Q: What is the target?

A: Dephospho-CoA kinase from an Omnitrophica bacterium, or possibly one domain of it. The enzyme catalyzes the last step of coenzyme A synthesis.

Q: The binder is an antibody Fv, with residues numbered sequentially along each chain.

Target: MPTVALTGPLGGGKTTVLNLLKKKGASVYDVDKVIHSYYRDKSSYVYREIKKIFPQVITSRGSILRKKLREVVFNNRRELKKLERIVHPVIMKDLRKWIKNSRGKRKIYVAEVPLLFEKKLHILFDKVVFVYAPKQVILRRVKEKFGLSTPQALSFLSLNQKVKEKIKRSDFVIRNGGSLEDLKAKVDYLWENLLSPKKRGG

Starting design: VH: EVQLVQSGAEVKKPGESLKISCRGSGYTSTSDYIGWVRQMPGKGLEWMGIIDLRYSDTRYSPSFQGQVTISADKSINTAYLQWSSLKASDTAMYYCARMTDGKYRGVDYFEYWGQGTLVTVSS VL: DIQMTQSPSSLSASVGDRVTITCRASQSVGFFLNWYQQKPGKTPKLLIYAVSRLQSGVPSRFSGSGSGTDFTLTISSLQPEDFATYYCQQFIYEDDISFGQGTKVEIK

In silico complex, binder last:
Amino acid sequence: MPTVALTGPLGGGKTTVLNLLKKKGASVYDVDKVIHSYYRDKSSYVYREIKKIFPQVITSRGSILRKKLREVVFNNRRELKKLERIVHPVIMKDLRKWIKNSRGKRKIYVAEVPLLFEKKLHILFDKVVFVYAPKQVILRRVKEKFGLSTPQALSFLSLNQKVKEKIKRSDFVIRNGGSLEDLKAKVDYLWENLLSPKKRGG
Amino acid sequence: EVQLVQSGAEVKKPGESLKISCRGSGYTSTSDYIGWVRQMPGKGLEWMGIIDLRYSDTRYSPSFQGQVTISADKSINTAYLQWSSLKASDTAMYYCARMTDGKYRGVDYFEYWGQGTLVTVSS
Amino acid sequence: DIQMTQSPSSLSASVGDRVTITCRASQSVGFFLNWYQQKPGKTPKLLIYAVSRLQSGVPSRFSGSGSGTDFTLTISSLQPEDFATYYCQQFIYEDDISFGQGTKVEIK
Repeated sequence: MPTVALTGPLGGGKTTVLNLLKKKGASVYDVDKVIHSYYRDKSSYVYREIKKIFPQVITSRGSILRKKLREVVFNNRRELKKLERIVHPVIMKDLRKWIKNSRGKRKIYVAEVPLLFEKKLHILFDKVVFVYAPKQVILRRVKEKFGLSTPQALSFLSLNQKVKEKIKRSDFVIRNGGSLEDLKAKVDYLWENLLSPKKRGG
Repeated sequence: EVQLVQSGAEVKKPGESLKISCRGSGYTSTSDYIGWVRQMPGKGLEWMGIIDLRYSDTRYSPSFQGQVTISADKSINTAYLQWSSLKASDTAMYYCARMTDGKYRGVDYFEYWGQGTLVTVSS
Repeated sequence: DIQMTQSPSSLSASVGDRVTITCRASQSVGFFLNWYQQKPGKTPKLLIYAVSRLQSGVPSRFSGSGSGTDFTLTISSLQPEDFATYYCQQFIYEDDISFGQGTKVEIK
């Protein structure tokens, strides 16, 4: 059974696809959930380093305020790099272990991997699935979800670079510009192809 | 059954304006994209641009950016191709085509084509 | 802008011949490559999508192969109704669409 990387621009619908694949029986790696579990675990390396470097995001009860942490790193490359240096090595080590545990299993393993191609992590997986939506759809979703102005949303979307190149390098592409029902149908087709990796051709 | 019906042939003089139409009917797929393709006499197919009827979000080929206007009226499932000032070099067959948002590996293609609109521009 | 170059520009072949048409992209298009057939005086018709997948109703004598930058359309046994112009098309993204210049197939 293949190990699958799920990637794509922010606002493209990756998490929805991941959840649909989980419902079909995939073992999933949700980067956001794993990171959040480290934030809640006060004994974790990630928690301790965030408390040390970003004390302003810690409540009096010791909780990490995710919204405030996001605000600190928004449009601030220096602060974002500090956070990435804490989180990224831990996530990569955990992801590699998760992939290793997938070997020889009769179950499909799917990981949502941000910056898959930029970090050259695609080599760890058997298949790459790229999920995206048209730019205008993403723009509307990002503005609504994060309460951004048009200029802020456009700046945010500038981080979604090289979409055409990533499409060309992917084994499967899902355009999520329609209804949820349309998305479910595309995920059904993807699932069948992952279970039965037959040759292309009619 | 998906059908694309284009407006009839046009005979125009240089400098005149023109708006031709492409009306869709039948199966409503996941894709609301209509592309426009030019074919000059004796020549090949040239992609001009594409429009998402849901949002009137238009993309143009670099060769046609600023040369034509692509627009839509979603309420009547119609796309338009428009010139503000025709040139003799605009003499061509113009096709509309509906994009199919492909399920196989996310590959898109023009599955349904209109019958074409012949535009003749001569003094 | 991705240039699609077909070879040959035209050819003449006899009924029953094996015909091969090539399409070369100026940069990789992956598997986002389609083929269209246009008979004289008719609208274009989708023939093959995703390099090698036949559209419904297309005879099995048509096949496609290739990847990346180099693609081939093959007609294993040319029939009289195959007299047409054939176009490759890259369609990676909604603003990145281009056709090859076409290959005219004449029966003679």

Where is the site?

A: It spans target strand residues Y132, F172, V173 and R175, the neighboring loops, and helical residues including R140, K164, I167, K168, K186 and Y189. It is rich in positive charge, with hydrophobic patches. All structures and effects of replacements here are inferred by computation, not measured.

Q: In the first trial, should I expect VL D95N to leave binding intact, or change it?

A: Change it, for the worse, by prediction. In CDR-L3, D95 forms a salt bridge with target K164. Asparagine has a similar shape without the charge, but the variant has no reliable pose, so the cause stays open.

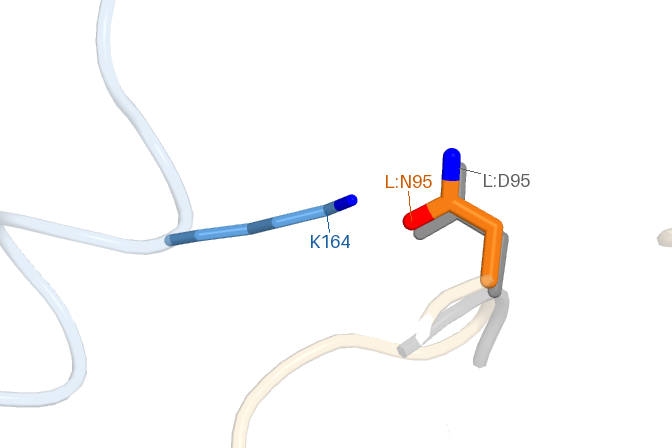
VL D95N overlaid on the earlier pose near target K164, with the old side chain gray, the new one orange and target residues blue. Only one of the repeated predictions is pictured each time, with dashes for its possible hydrogen bonds; a bond that most other predictions lack is treated as absent in the text.

Q: Does VL G30F improve predicted binding?

A: No, it makes it worse. This CDR-L1 glycine only grazes target K168, and the variant cannot be placed reliably. A bulky ring may crowd the site or restrict the loop.

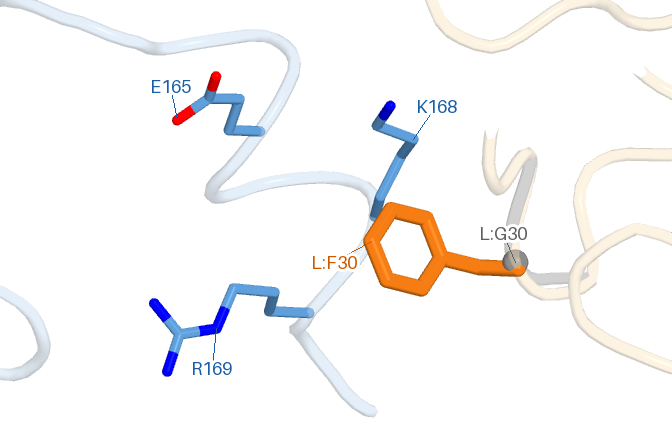
VL G30F overlaid on the earlier pose, with target E165, K168 and R169.

Q: What is the expected outcome of VL Y93I?

A: Probably improved binding. The CDR-L3 tyrosine rests against target Y132, V163, K164 and I167, while isoleucine keeps K164 and I167. A compact hydrophobic group may fit better here. The gain comes despite losing the VL D95 salt bridge, so that bridge appears dispensable. This becomes the current lead.

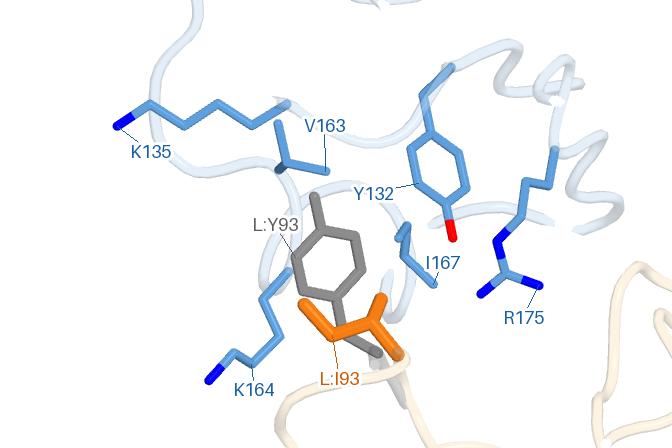
VL Y93I, with target Y132, V163, K164 and I167.

Q: Should I expect VL F32V to change binding?

A: Yes, predicted binding becomes far worse. F32 in CDR-L1 lies against target I167, and with valine no dependable pose emerges. The shorter side chain probably cannot cover that hydrophobic patch.

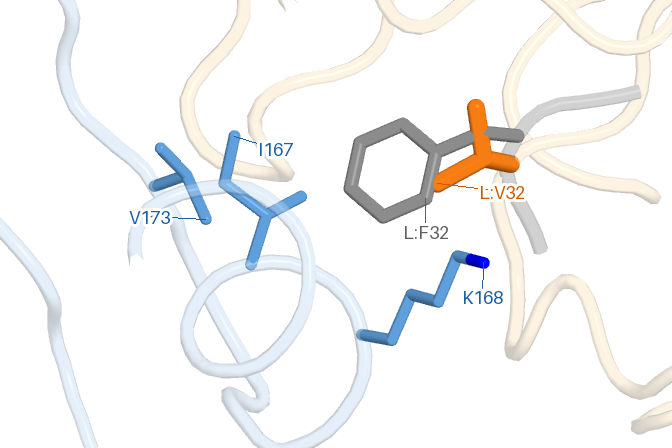
VL F32V overlaid near target I167, K168 and V173.

Q: Does VH K103P improve binding?

A: No, it is predicted to weaken it. The CDR-H3 lysine leans on target A185, whereas proline only brushes Y189. New contacts appear elsewhere, but VH G106 loses its backbone hydrogen bond to target V173, and VH Y104 its packing on Y189. Proline may distort the loop.

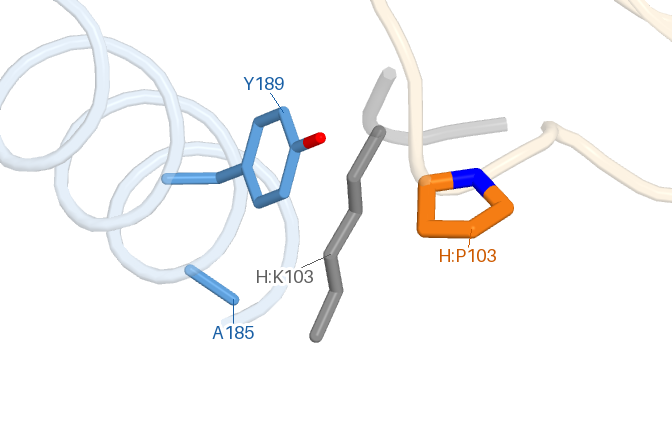
VH K103P, with target A185 and Y189.

Q: What is the expected outcome of VL L54Y?

A: Probably unchanged binding. Leucine in CDR-L2 skims target G202, and tyrosine skims G201 and G202, a chain end offering little to grip. Some VH packing drops away without evident cost. The current lead stays.

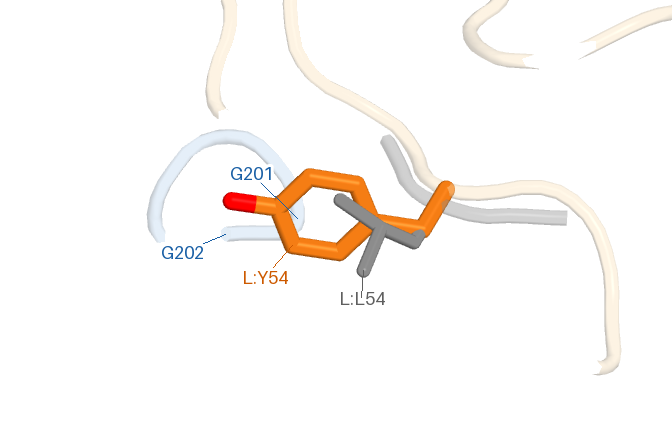
VL L54Y, with target G201 and G202.

Q: Should I expect VH K103V + VL R53V to leave binding intact?

A: No, the prediction is worse. VH 103 trades target A185 for packing on K186 and Y189, while VL 53, in CDR-L2, loses its hold on target R200. That loss may outweigh the new packing, but either replacement could be responsible.

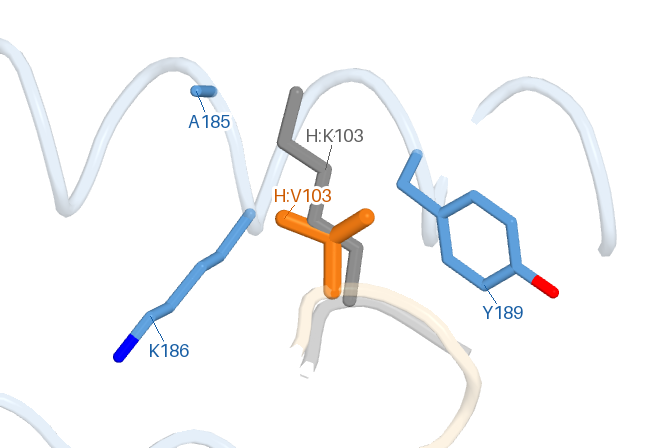
VH K103V, with target A185, K186 and Y189.

Q: Does VH G106A improve binding?

A: No, it makes predicted binding far worse. This CDR-H3 glycine hydrogen-bonds backbone to backbone with target V173, and the alanine variant has no trustworthy pose. So close an approach to a strand may leave no room for a methyl group, or require backbone angles that favor glycine.

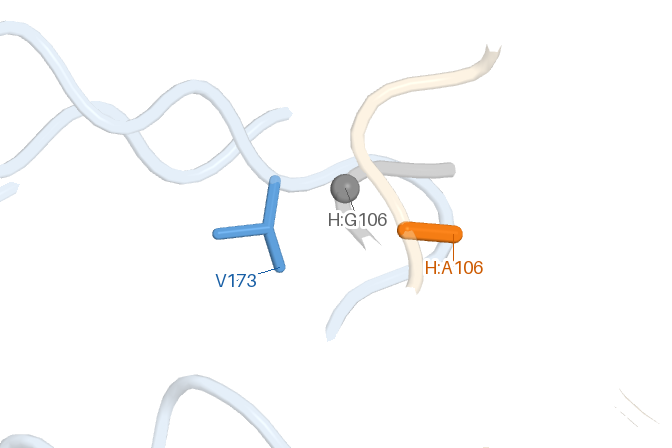
VH G106A overlaid on the earlier pose, with target V173.

Q: What is the expected outcome of VH R54L + VL D95F?

A: Probably greatly diminished binding. VH R54, in CDR-H2, hydrogen-bonds to the backbone of target G177, which a leucine side chain cannot do. VL D95 now only grazes target K164, and phenylalanine adds bulk there. The pose becomes uncertain, and the two effects cannot be separated.

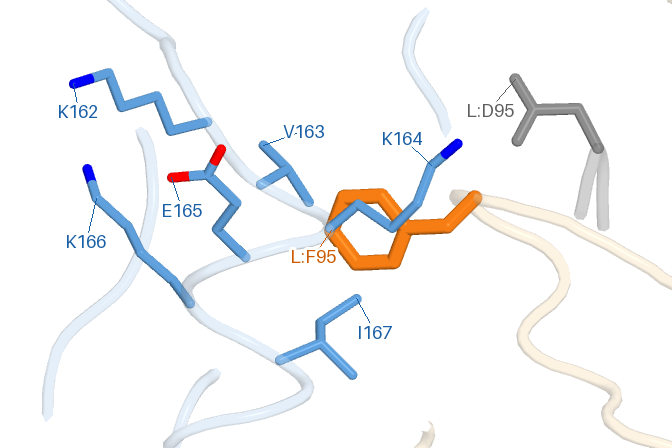
VL D95F overlaid on the earlier pose, with target residues K162 through I167.

Q: Should I expect VL S28T + VL F31Y to change binding?

A: Yes, for the better, by prediction. In CDR-L1, the backbone of S28 hydrogen-bonds to target K168, while threonine makes only slight contact. Position 31 goes from brushing target S170 and D171 to packing on D171. A hydroxyl-bearing ring may suit this polar loop, though neither replacement is tested alone. Both enter the current lead.

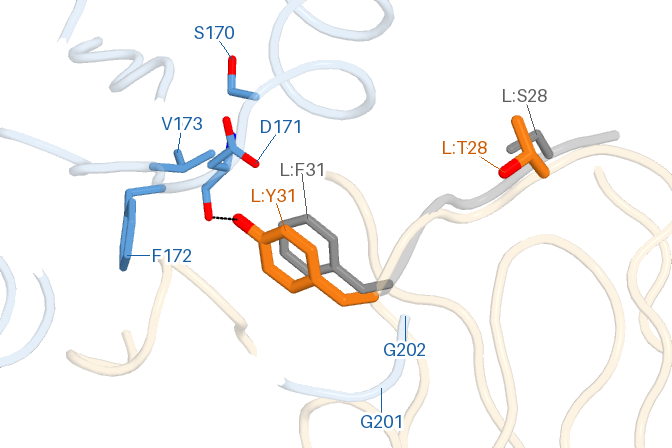
VL S28T + VL F31Y, with target S170, D171, F172 and V173.

Q: Does VH D101V + VH R105D improve binding?

A: No, it is predicted to be far worse. In CDR-H3, D101 forms salt bridges with target R175 and K186, while R105 hydrogen-bonds to the backbone of target D171 and lies against F172. No convincing pose remains. Valine removes a complementary charge and aspartate puts a negative one near D171, so either could hurt.

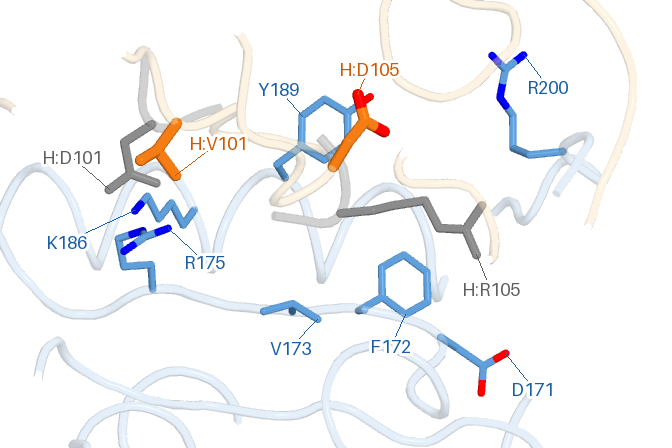
VH D101V + VH R105D overlaid on the earlier pose, with target D171, F172, R175 and K186.

Q: What is the expected outcome of VH Y55D + VH D108R?

A: Probably much weaker binding. Y55 in CDR-H2 rests on target Q136 and R140, also hydrogen-bonding to R140. D108 in CDR-H3 forms a salt bridge with target R175. The variant cannot be positioned reliably. Losing the ring, setting arginine against arginine, or both could explain it.

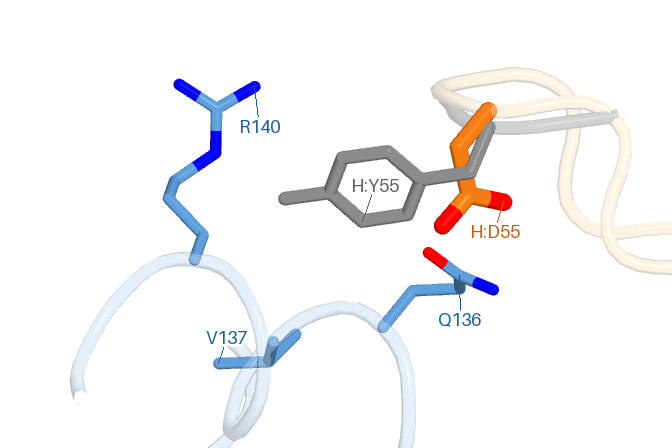
VH Y55D overlaid on the earlier pose, with target Q136, V137 and R140.

Q: Should I expect VH D32S to leave binding intact, or change it?

A: Change it, for the better, in the prediction. Neither residue at this CDR-H1 position touches the target consistently, so the effect seems indirect. VH D101 gains a backbone hydrogen bond to target K186 while losing packing on R175, and VL I92 gains packing on target I167. The serine joins the current lead.

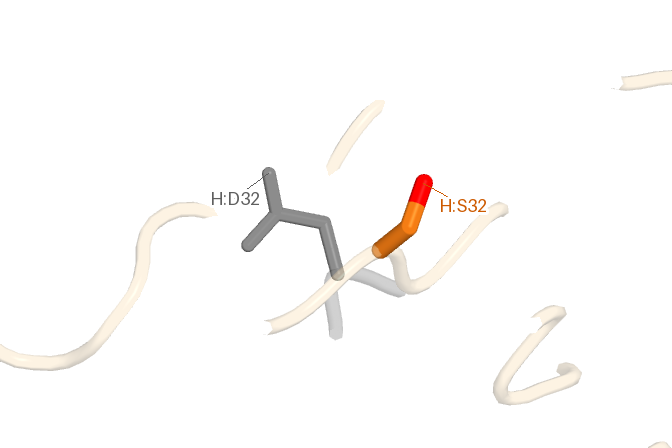
VH D32S, with no target residue close enough to draw.

Q: Does VH D108S improve predicted binding?

A: No, it is roughly neutral. Serine gives up the salt bridge to target R175, and VH D101 loses its own bridge there and its backbone bond to K186. Compensation may come from VH K103 packing on target Y189, VL E94 hydrogen-bonding to target Y132, and D101 no longer sitting near the like charge of target D182. The current lead keeps aspartate.

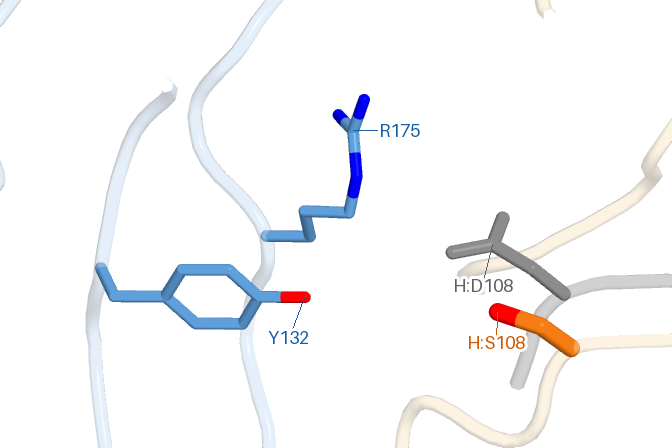
VH D108S, with target Y132 and R175.

Q: What is the expected outcome of VH Y104F + VL I93L?

A: Probably greatly diminished binding. VH Y104 packs against target Y189, whereas phenylalanine only skims N193. At VL 93, isoleucine now touches target Y132 and K164, and leucine adds I167. Contacts elsewhere are both gained and lost. The displaced ring is a plausible cause, but leucine's share is unknown.

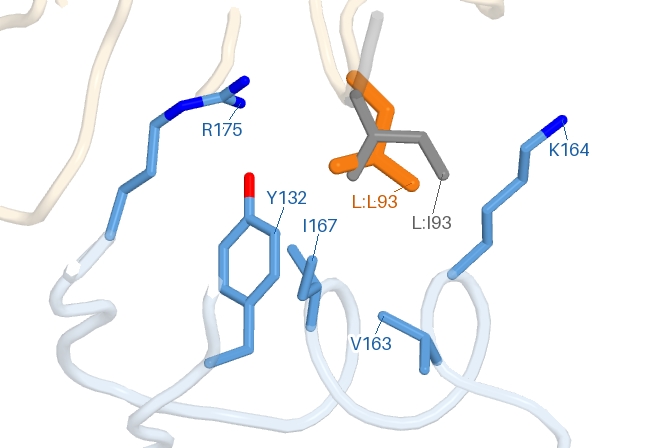
VL I93L, with target Y132, V163, K164 and I167.

Q: Should I expect VL I93V to change binding?

A: No, predicted binding stays about the same. Valine only lightly touches target Y132, K164 and I167, while VH Y55 gains packing on target V137. Close packing at VL 93 seems unnecessary. Isoleucine stays.

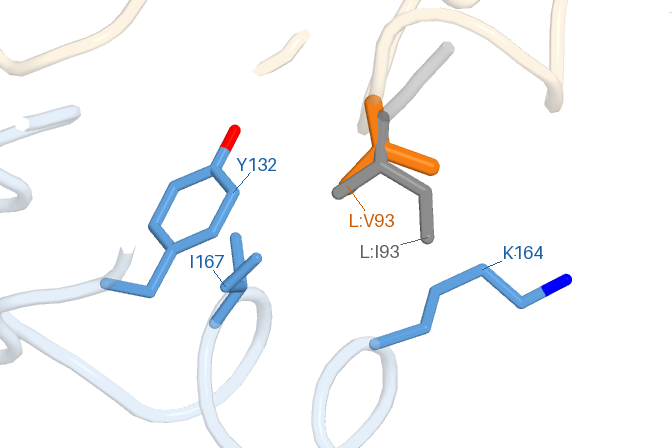
VL I93V, with target Y132, K164 and I167.

Q: Which design is best overall?

A: The one carrying VH D32S + VL S28T + VL F31Y + VL Y93I. Its predicted binding is far better than the start's, with moderate confidence in the interface.

Final design: VH: EVQLVQSGAEVKKPGESLKISCRGSGYTSTSSYIGWVRQMPGKGLEWMGIIDLRYSDTRYSPSFQGQVTISADKSINTAYLQWSSLKASDTAMYYCARMTDGKYRGVDYFEYWGQGTLVTVSS VL: DIQMTQSPSSLSASVGDRVTITCRASQTVGYFLNWYQQKPGKTPKLLIYAVSRLQSGVPSRFSGSGSGTDFTLTISSLQPEDFATYYCQQFIIEDDISFGQGTKVEIK

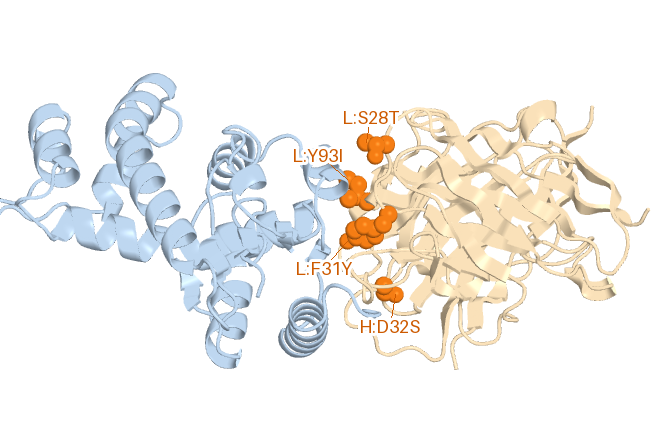
The final complex, with the target pale blue, the binder pale orange and side chains differing from the start as orange spheres.

Q: What does this target want from a binder?

A: The predictions favor glycine at VH 106, against the backbone of target V173, and a large hydrophobic ring at VL 32, over target I167 and V173. Single replacements support these most strongly. They also favor a compact branched residue at VL 93, serine at VH 32, and VL T28 together with Y31, whose ring meets target D171.

In the final model, acidic VH D101, VL E94 and VL D96 meet the target's basic R175, K186 and K164, although the VH D108 bridge appears expendable. Arginines at VH 54 and 105 bond to the target backbone, and tyrosines at VH 55 and 104 rest on target R140 and Y189. Those arginines, tyrosines and D101 look worth keeping, though each is tested only in a paired replacement.

The predictions disfavor a bulky ring at VL 30, asparagine at VL 95, proline at VH 103, shrinking VL F32 and adding even a methyl group at VH 106.